The target was a calcineurin-like phosphoesterase domain-containing protein from Rhizobiaceae, and the binder was a 93-residue minibinder.

Target sequence: MAFVSHYFTADTHFQHPMMLKSRPFSSTDEMDRHVIDAWNSVVKDQDIVWHLGDFAAGDDKRTAQIFAQLKGRKRLILGNHDLDHSGGVRKGIAALAWDQPPTHYAEVKQDRERVILHHYAMRTWSASVHGSWHLYGHSHGRLPPYGRSRDCGVDCSDLGYAPATFQALTASMRDAEVVA

Starting binder sequence: MSERQVIMSIYVNKKGEVHVKGNKNNIKILKKYLSEEDLKEILSLIDKQIKKLKKVRKEGKEKEKEEIIEKRGNKKVTIYSSKSFLFIYIEEI

A model of the two together, with the target as the first chain:
Amino acid sequence: MAFVSHYFTADTHFQHPMMLKSRPFSSTDEMDRHVIDAWNSVVKDQDIVWHLGDFAAGDDKRTAQIFAQLKGRKRLILGNHDLDHSGGVRKGIAALAWDQPPTHYAEVKQDRERVILHHYAMRTWSASVHGSWHLYGHSHGRLPPYGRSRDCGVDCSDLGYAPATFQALTASMRDAEVVA
Amino acid sequence: MSERQVIMSIYVNKKGEVHVKGNKNNIKILKKYLSEEDLKEILSLIDKQIKKLKKVRKEGKEKEKEEIIEKRGNKKVTIYSSKSFLFIYIEEI
Repeated sequence: MAFVSHYFTADTHFQHPMMLKSRPFSSTDEMDRHVIDAWNSVVKDQDIVWHLGDFAAGDDKRTAQIFAQLKGRKRLILGNHDLDHSGGVRKGIAALAWDQPPTHYAEVKQDRERVILHHYAMRTWSASVHGSWHLYGHSHGRLPPYGRSRDCGVDCSDLGYAPATFQALTASMRDAEVVA
Repeated sequence: MSERQVIMSIYVNKKGEVHVKGNKNNIKILKKYLSEEDLKEILSLIDKQIKKLKKVRKEGKEKEKEEIIEKRGNKKVTIYSSKSFLFIYIEEI
């Protein structure tokens, strides 16, 4: 059995027409296809993908079809667009075959380092003073890295709409200051 | 341990306009893995593939799948094109 790699992404916003204002695609169909192909260019069936929120808008049946085309075991950290008006998980998102129940927060280990996962950028995070990392979404690449934290969403200029490993995300940040 | 990373994600619309995610400075990623000579060769192949995709898209068509695999030392660079897209990704071998 091949090794399992962990990938991180966020803010795919499949089907969401407002994303066409900031992304170059001529239609949501083209946008969704491009993001699916980017995902599948790096993710293998056995890999785990942490999606840090804001998965999709629009029709639930099409959302399920998109989800089924994405390789890997998918784990969701809930973003604001994944929730309904009551604060519960939207029906069409909850019905998808997530590798584990969606959650608002997670702590994981990557290369023996602690990584804090949340949809929003945190000003401080668990063990940040001890050099732990924080990955987030929501800001669509507009928020610059802060200490050992960065946006990992598809809109980040260095990510090519594709999920990325911890090593790829942090390669340019190994000298980042540990912040209090 | 097989890790893949997308270096460039390219979309070409029906007018032949090229949109690149990953700016010119993302060549730094390629420079970390490739000699100057190898980088020049890989960039030439990428340019040729962009020109092919532009031509097909200007004709109102979608490009047939094409995959170019280039091994350089312990790295494999893949240039993948299909439909309106071109992806360049790298992995260790």

The site comprised a helical face running from target E30 to V42, the loop at P24 to S26, the loop from V154 to A162, and an edge including S5, Y7, T165 and A168. All structures and binding effects described here were computed, not measured. Each variant was compared with its parent, the best design up to that point.

The first variant combined G22E, F85L and F87M, and predicted binding was much weaker. Binder G22, in a loop, had formed a backbone hydrogen bond with target S157, whereas glutamate only grazed S157 and D158. On strand 5, leucine shifted from target R33 and H34 to H34, D37 and A38, and methionine lost the hold that F87 had on that patch. No single swap could be blamed.

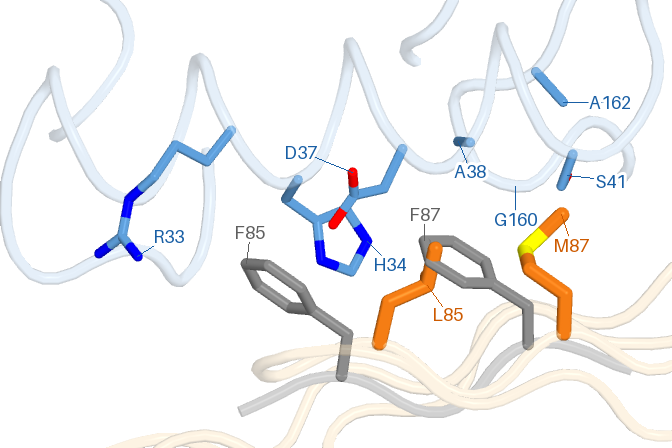
F85L and F87M near target R33, H34, D37 and A38, with old side chains gray, new ones orange and target residues blue. Each close-up shows one of several predicted models, with close polar atoms joined by dashes; only those that persist from model to model count as bonds in the text.

H19M, on strand 2, was predicted to be very damaging. The histidine had rested against target P24, possibly helping to locate the strand. With methionine the binder could not be placed reliably, leaving the cause uncertain.

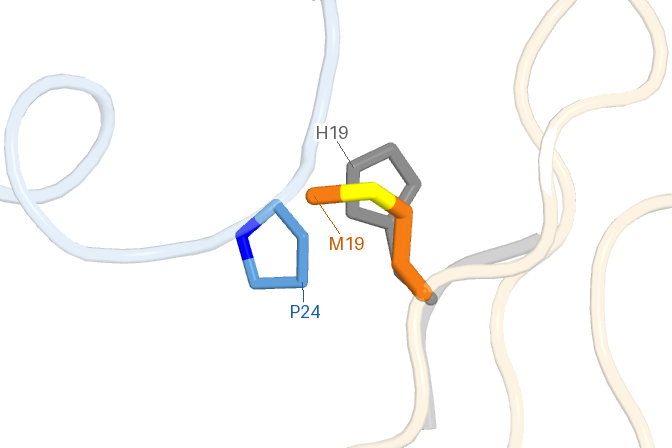
H19M beside target P24.

K21F, on the same strand, was predicted to be tolerated, with binding about unchanged. The lysine had hydrogen-bonded to the target D155 backbone and lain against G160 and Y161. Phenylalanine gave up the bond but also reached P24, F25 and H34, which may have compensated. The swap was not retained.

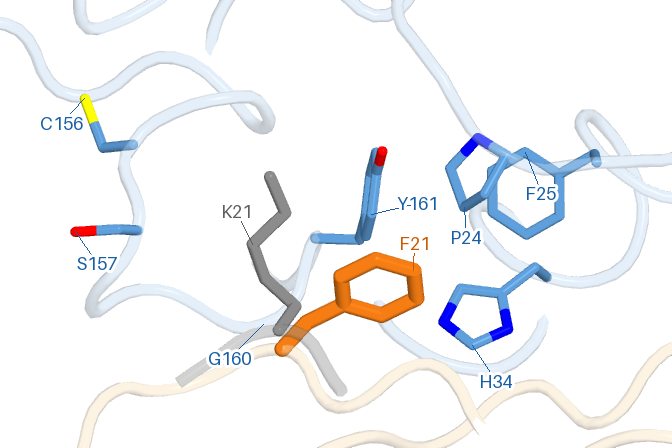
K21F among target P24, F25, H34, G160 and Y161.

N26R, in helix 1, was predicted to weaken binding. Asparagine had only brushed target D158, while arginine formed a salt bridge with it and a hydrogen bond to its backbone. These apparently favorable contacts did not explain the result.

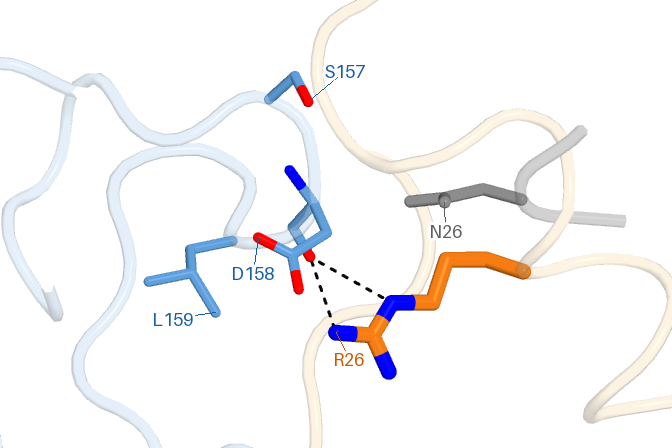
N26R near target S157, D158 and L159.

With M1F, S2I and K21L together, predicted binding was far weaker. The N-terminal swaps removed packing against target F3 and a hydrogen bond to K44. Leucine reached the target P24 and F25 patch but could not bond to D155, and the link between binder G22 and target S157 also disappeared. Any of these losses could have contributed.

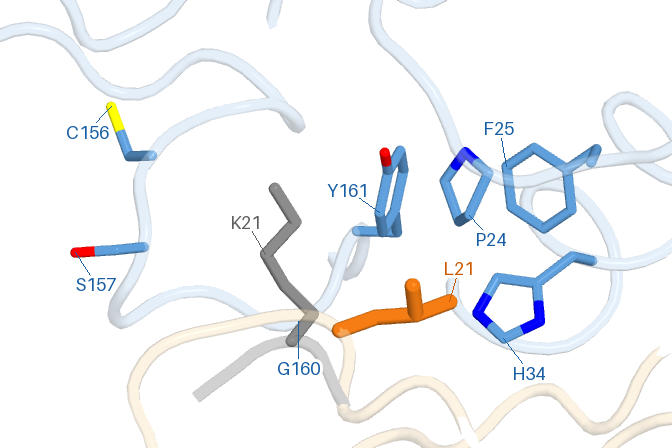
K21L among target P24, F25, H34, G160 and Y161.

F85V was predicted to be damaging. The phenylalanine on strand 5 had covered target R33 and H34, but valine reached only H34, suggesting that it was too small to span this helical face.

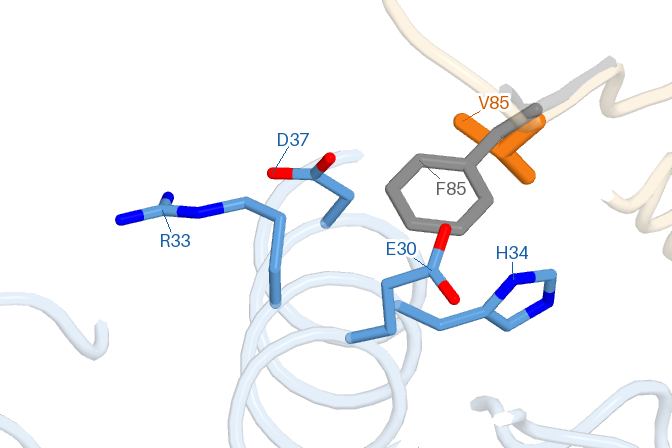
F85V facing target E30, R33, H34 and D37.

S9T, on strand 1, was predicted to weaken binding sharply. The serine had sat against target G160, hydrogen-bonding to its backbone and to H34. No dependable model of the complex emerged with threonine, whose extra methyl group may not have fitted so close to the target backbone.

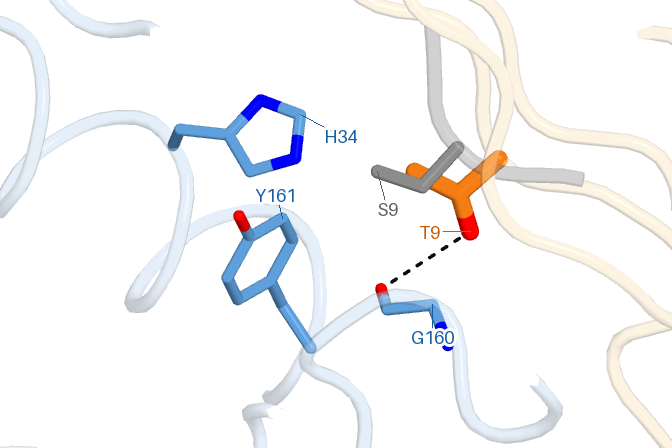
S9T near target H34, G160 and Y161.

Y89N, on strand 5, was predicted to be advantageous. Tyrosine had leaned on target S41, whereas asparagine hydrogen-bonded to its backbone. A compact amide may have suited this polar spot better than a bulky ring. This variant became the parent.

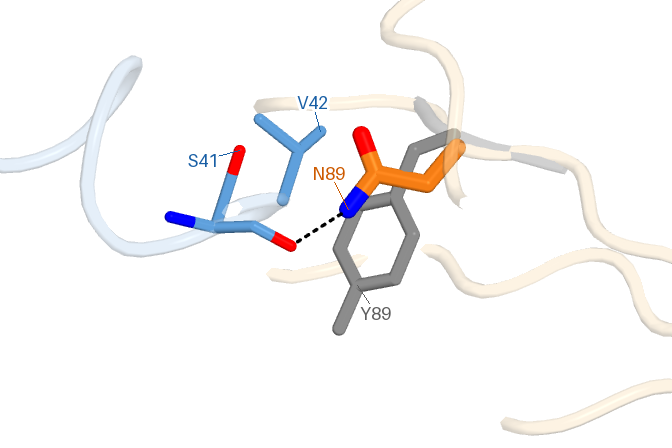
Y89N beside target S41 and V42.

When K21F was made in this parent, predicted binding was weaker. Phenylalanine again traded the bond to target D155 for broader packing, and it also lacked a contact that the lysine now made with S157. Across both backgrounds, the extra hydrophobic surface offered no predicted advantage over lysine.

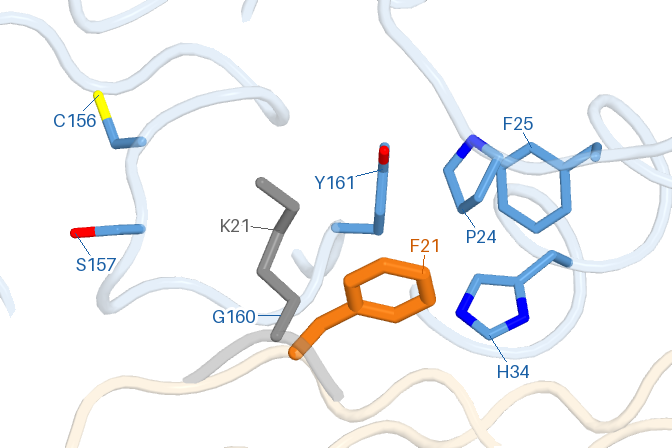
K21F near target F25, S157, G160 and Y161.

K28E, in helix 1, was predicted to strengthen binding. Neither side chain made lasting contact with the target, so the interface did not account for the gain, although an effect on the binder's own charge balance or fold was possible. The swap was carried forward.

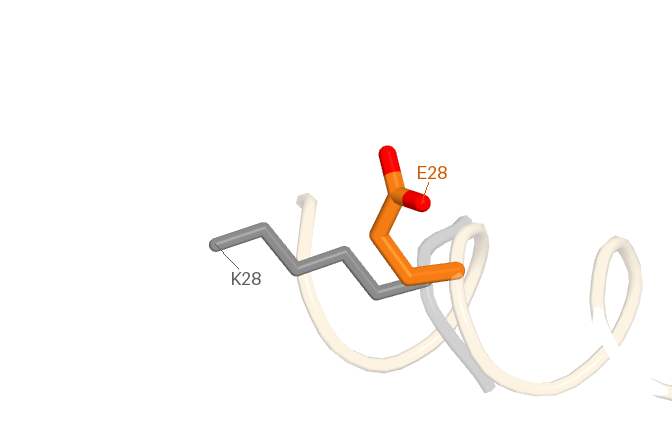
K28E, with no target residue close enough to show.

For S9A, predicted binding was weaker. Alanine still lay against target G160 but had no hydroxyl to bond with H34 or the G160 backbone. Taken with the threonine result, this suggested that the position needed both small size and hydrogen bonding.

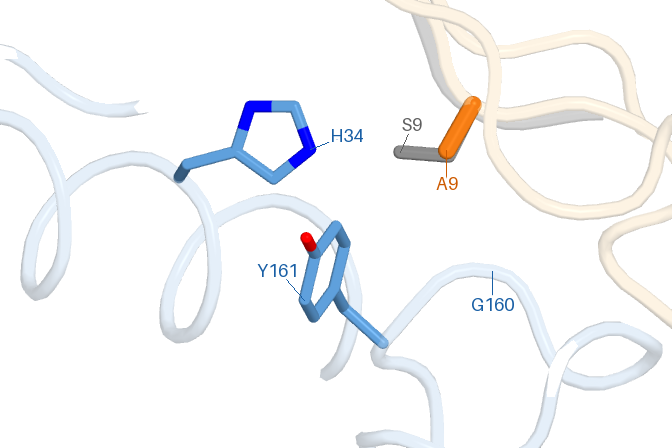
S9A near target H34, G160 and Y161.

The loop swaps R4L, N23S and K83M were together predicted to be highly damaging. Leucine kept the contact with target V42 but lost the backbone hydrogen bond to Y7, and serine lost the asparagine's contact with D158. Methionine settled against target R33, which lysine had only skimmed. Their separate effects were unresolved.

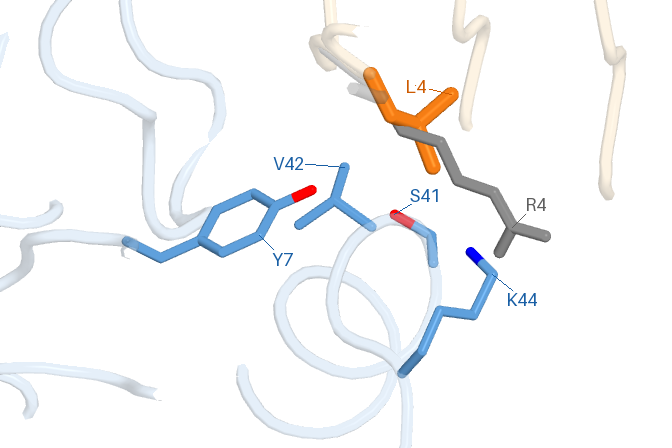
R4L near target Y7, S41, V42 and K44.

Combining R4K, V56L and F87I was predicted to strengthen binding. Lysine preserved the contacts with target Y7 and V42 without arginine's close approach to the like-charged K44, perhaps easing repulsion. Isoleucine occupied the same target H34, D37 and A38 patch as phenylalanine, while position 56, in helix 2, remained off the interface. Binder E3 and Y80 gained hydrogen bonds to target S5 and D37, respectively, and binder N89 lost its bond to S41. All three swaps entered the parent, with none individually credited.

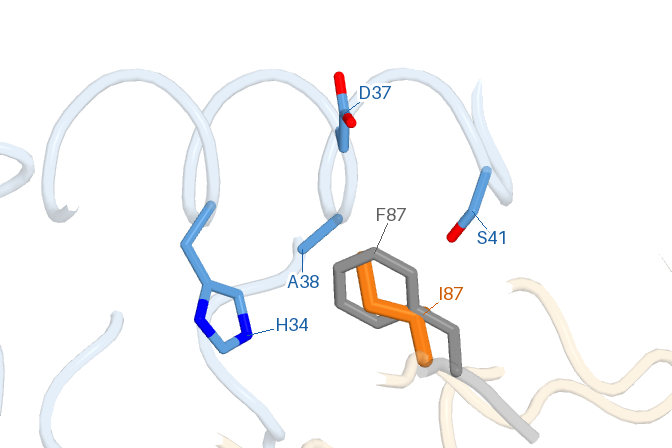
F87I facing target H34, D37, A38 and S41.

S84G was predicted to be damaging. This loop serine had made only marginal contact with target E30, and glycine made none that persisted. So small a loss explained little, though glycine may have loosened the loop leading into strand 5.

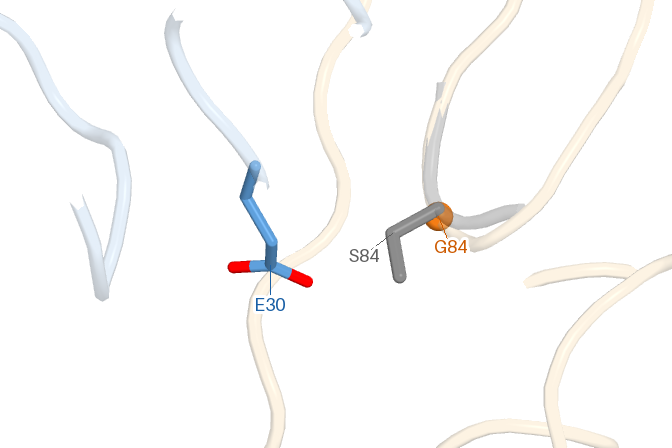
S84G near target E30.

With K4P, V6G and R57F, predicted binding was much weaker. In the parent, K4 had bonded through its backbone to target Y7, V6 on strand 1 had covered G160 and A162, and R57 in helix 2 had paired with E30. Proline lacks a backbone NH, glycine a side chain, and phenylalanine a charge, so each contact was at risk. The modelled complex was too uncertain to show which mattered.

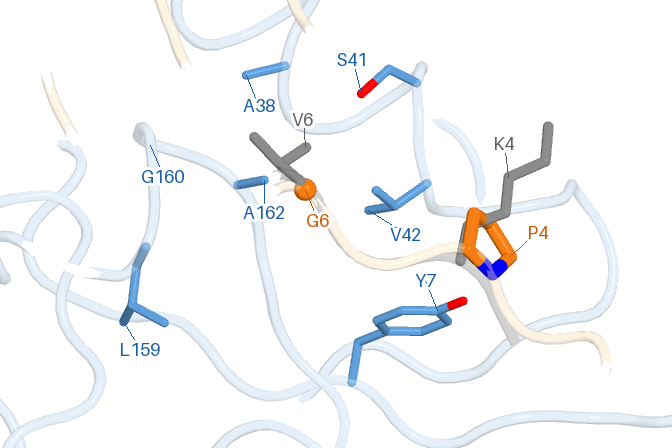
V6G and K4P near target Y7, V42, G160 and A162.

I10K, on strand 1, was predicted to weaken binding severely. Isoleucine had scarcely reached target H34, and the lysine variant had no reliable binding geometry. Because neighboring binder S9 and Y11 faced the target, I10 probably pointed into the binder's core, where a charge would be disruptive.

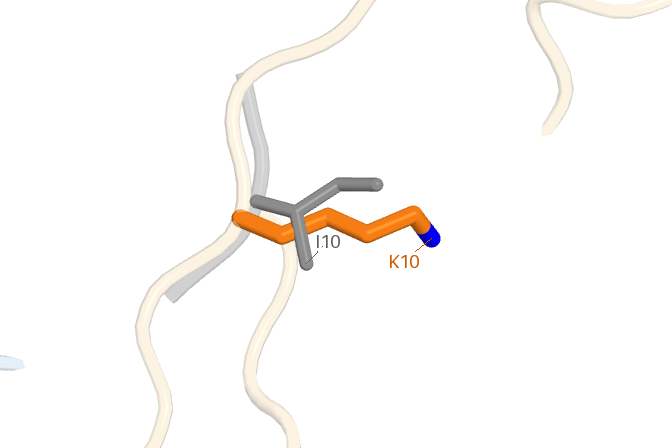
I10K, with no target residue close enough to show.

Q5L, also on strand 1, was predicted to be damaging. Glutamine had packed against target A168, whereas leucine only brushed A168 and V42. The hydrogen bond from binder E3 to target S5 was lost too, suggesting a shift in the N-terminal segment.

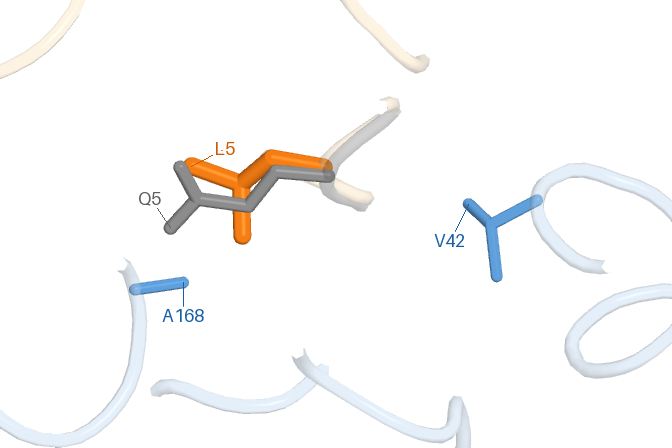
Q5L near target V42 and A168.

For E3S, K4E and F85M together, predicted binding was far weaker. Serine lost the glutamate's hydrogen bond to target S5, the new glutamate at position 4 lost the backbone bond to Y7, and methionine no longer covered R33. Binder Y80 also moved from target D37 to S41. The effect could not be assigned to one swap.

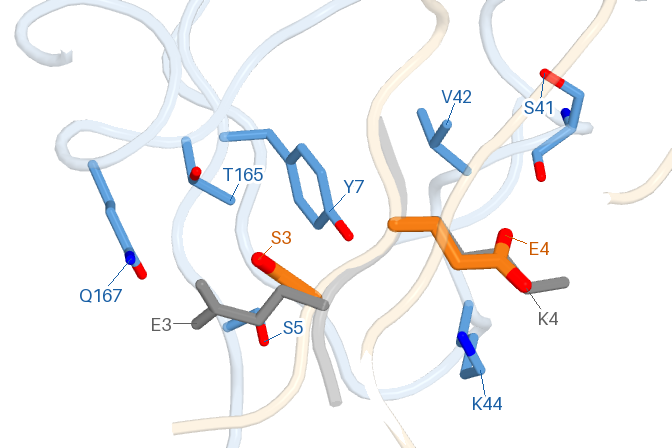
E3S and K4E near target S5, Y7, V42, K44 and T165.

The best design overall carried R4K, K28E, V56L, F87I and Y89N. Its predicted binding was far stronger than that of the starting binder, and its interface was modelled with confidence.

Final binder sequence: MSEKQVIMSIYVNKKGEVHVKGNKNNIEILKKYLSEEDLKEILSLIDKQIKKLKKLRKEGKEKEKEEIIEKRGNKKVTIYSSKSFLIINIEEI

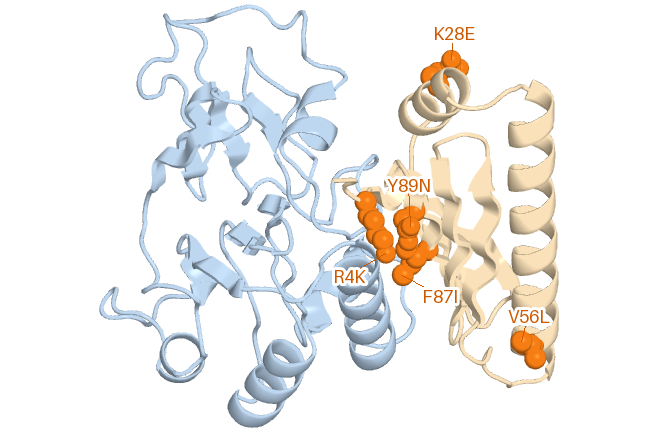
The final complex, with the target pale blue, the binder pale orange and side chains that differ from the start as orange spheres.

For this target, the predictions favored a small hydroxyl at binder position 9, against target H34 and G160, with histidine at 19 against P24 and lysine at 21 reaching the D155 backbone. The target's helical face was best covered by a large aromatic at 85 and a hydrophobe such as isoleucine at 87, with asparagine preferred to tyrosine at 89. Glutamine at 5, isoleucine at 10, serine at 84 and glutamate at 28 were also favored, the last three with little or no direct contact.

Other contacts supported the modelled interface without being tested singly: binder E3 with target S5, K4 with Y7, V6 with G160 and A162, Y11 with the P24 to S26 loop and E30, G22 with S157, R57 with E30, and Y80 with D37. The predictions argued against enlarging position 9 or removing its hydroxyl, shrinking 85, placing a charge at 10, and installing arginine at 26 merely to gain a salt bridge.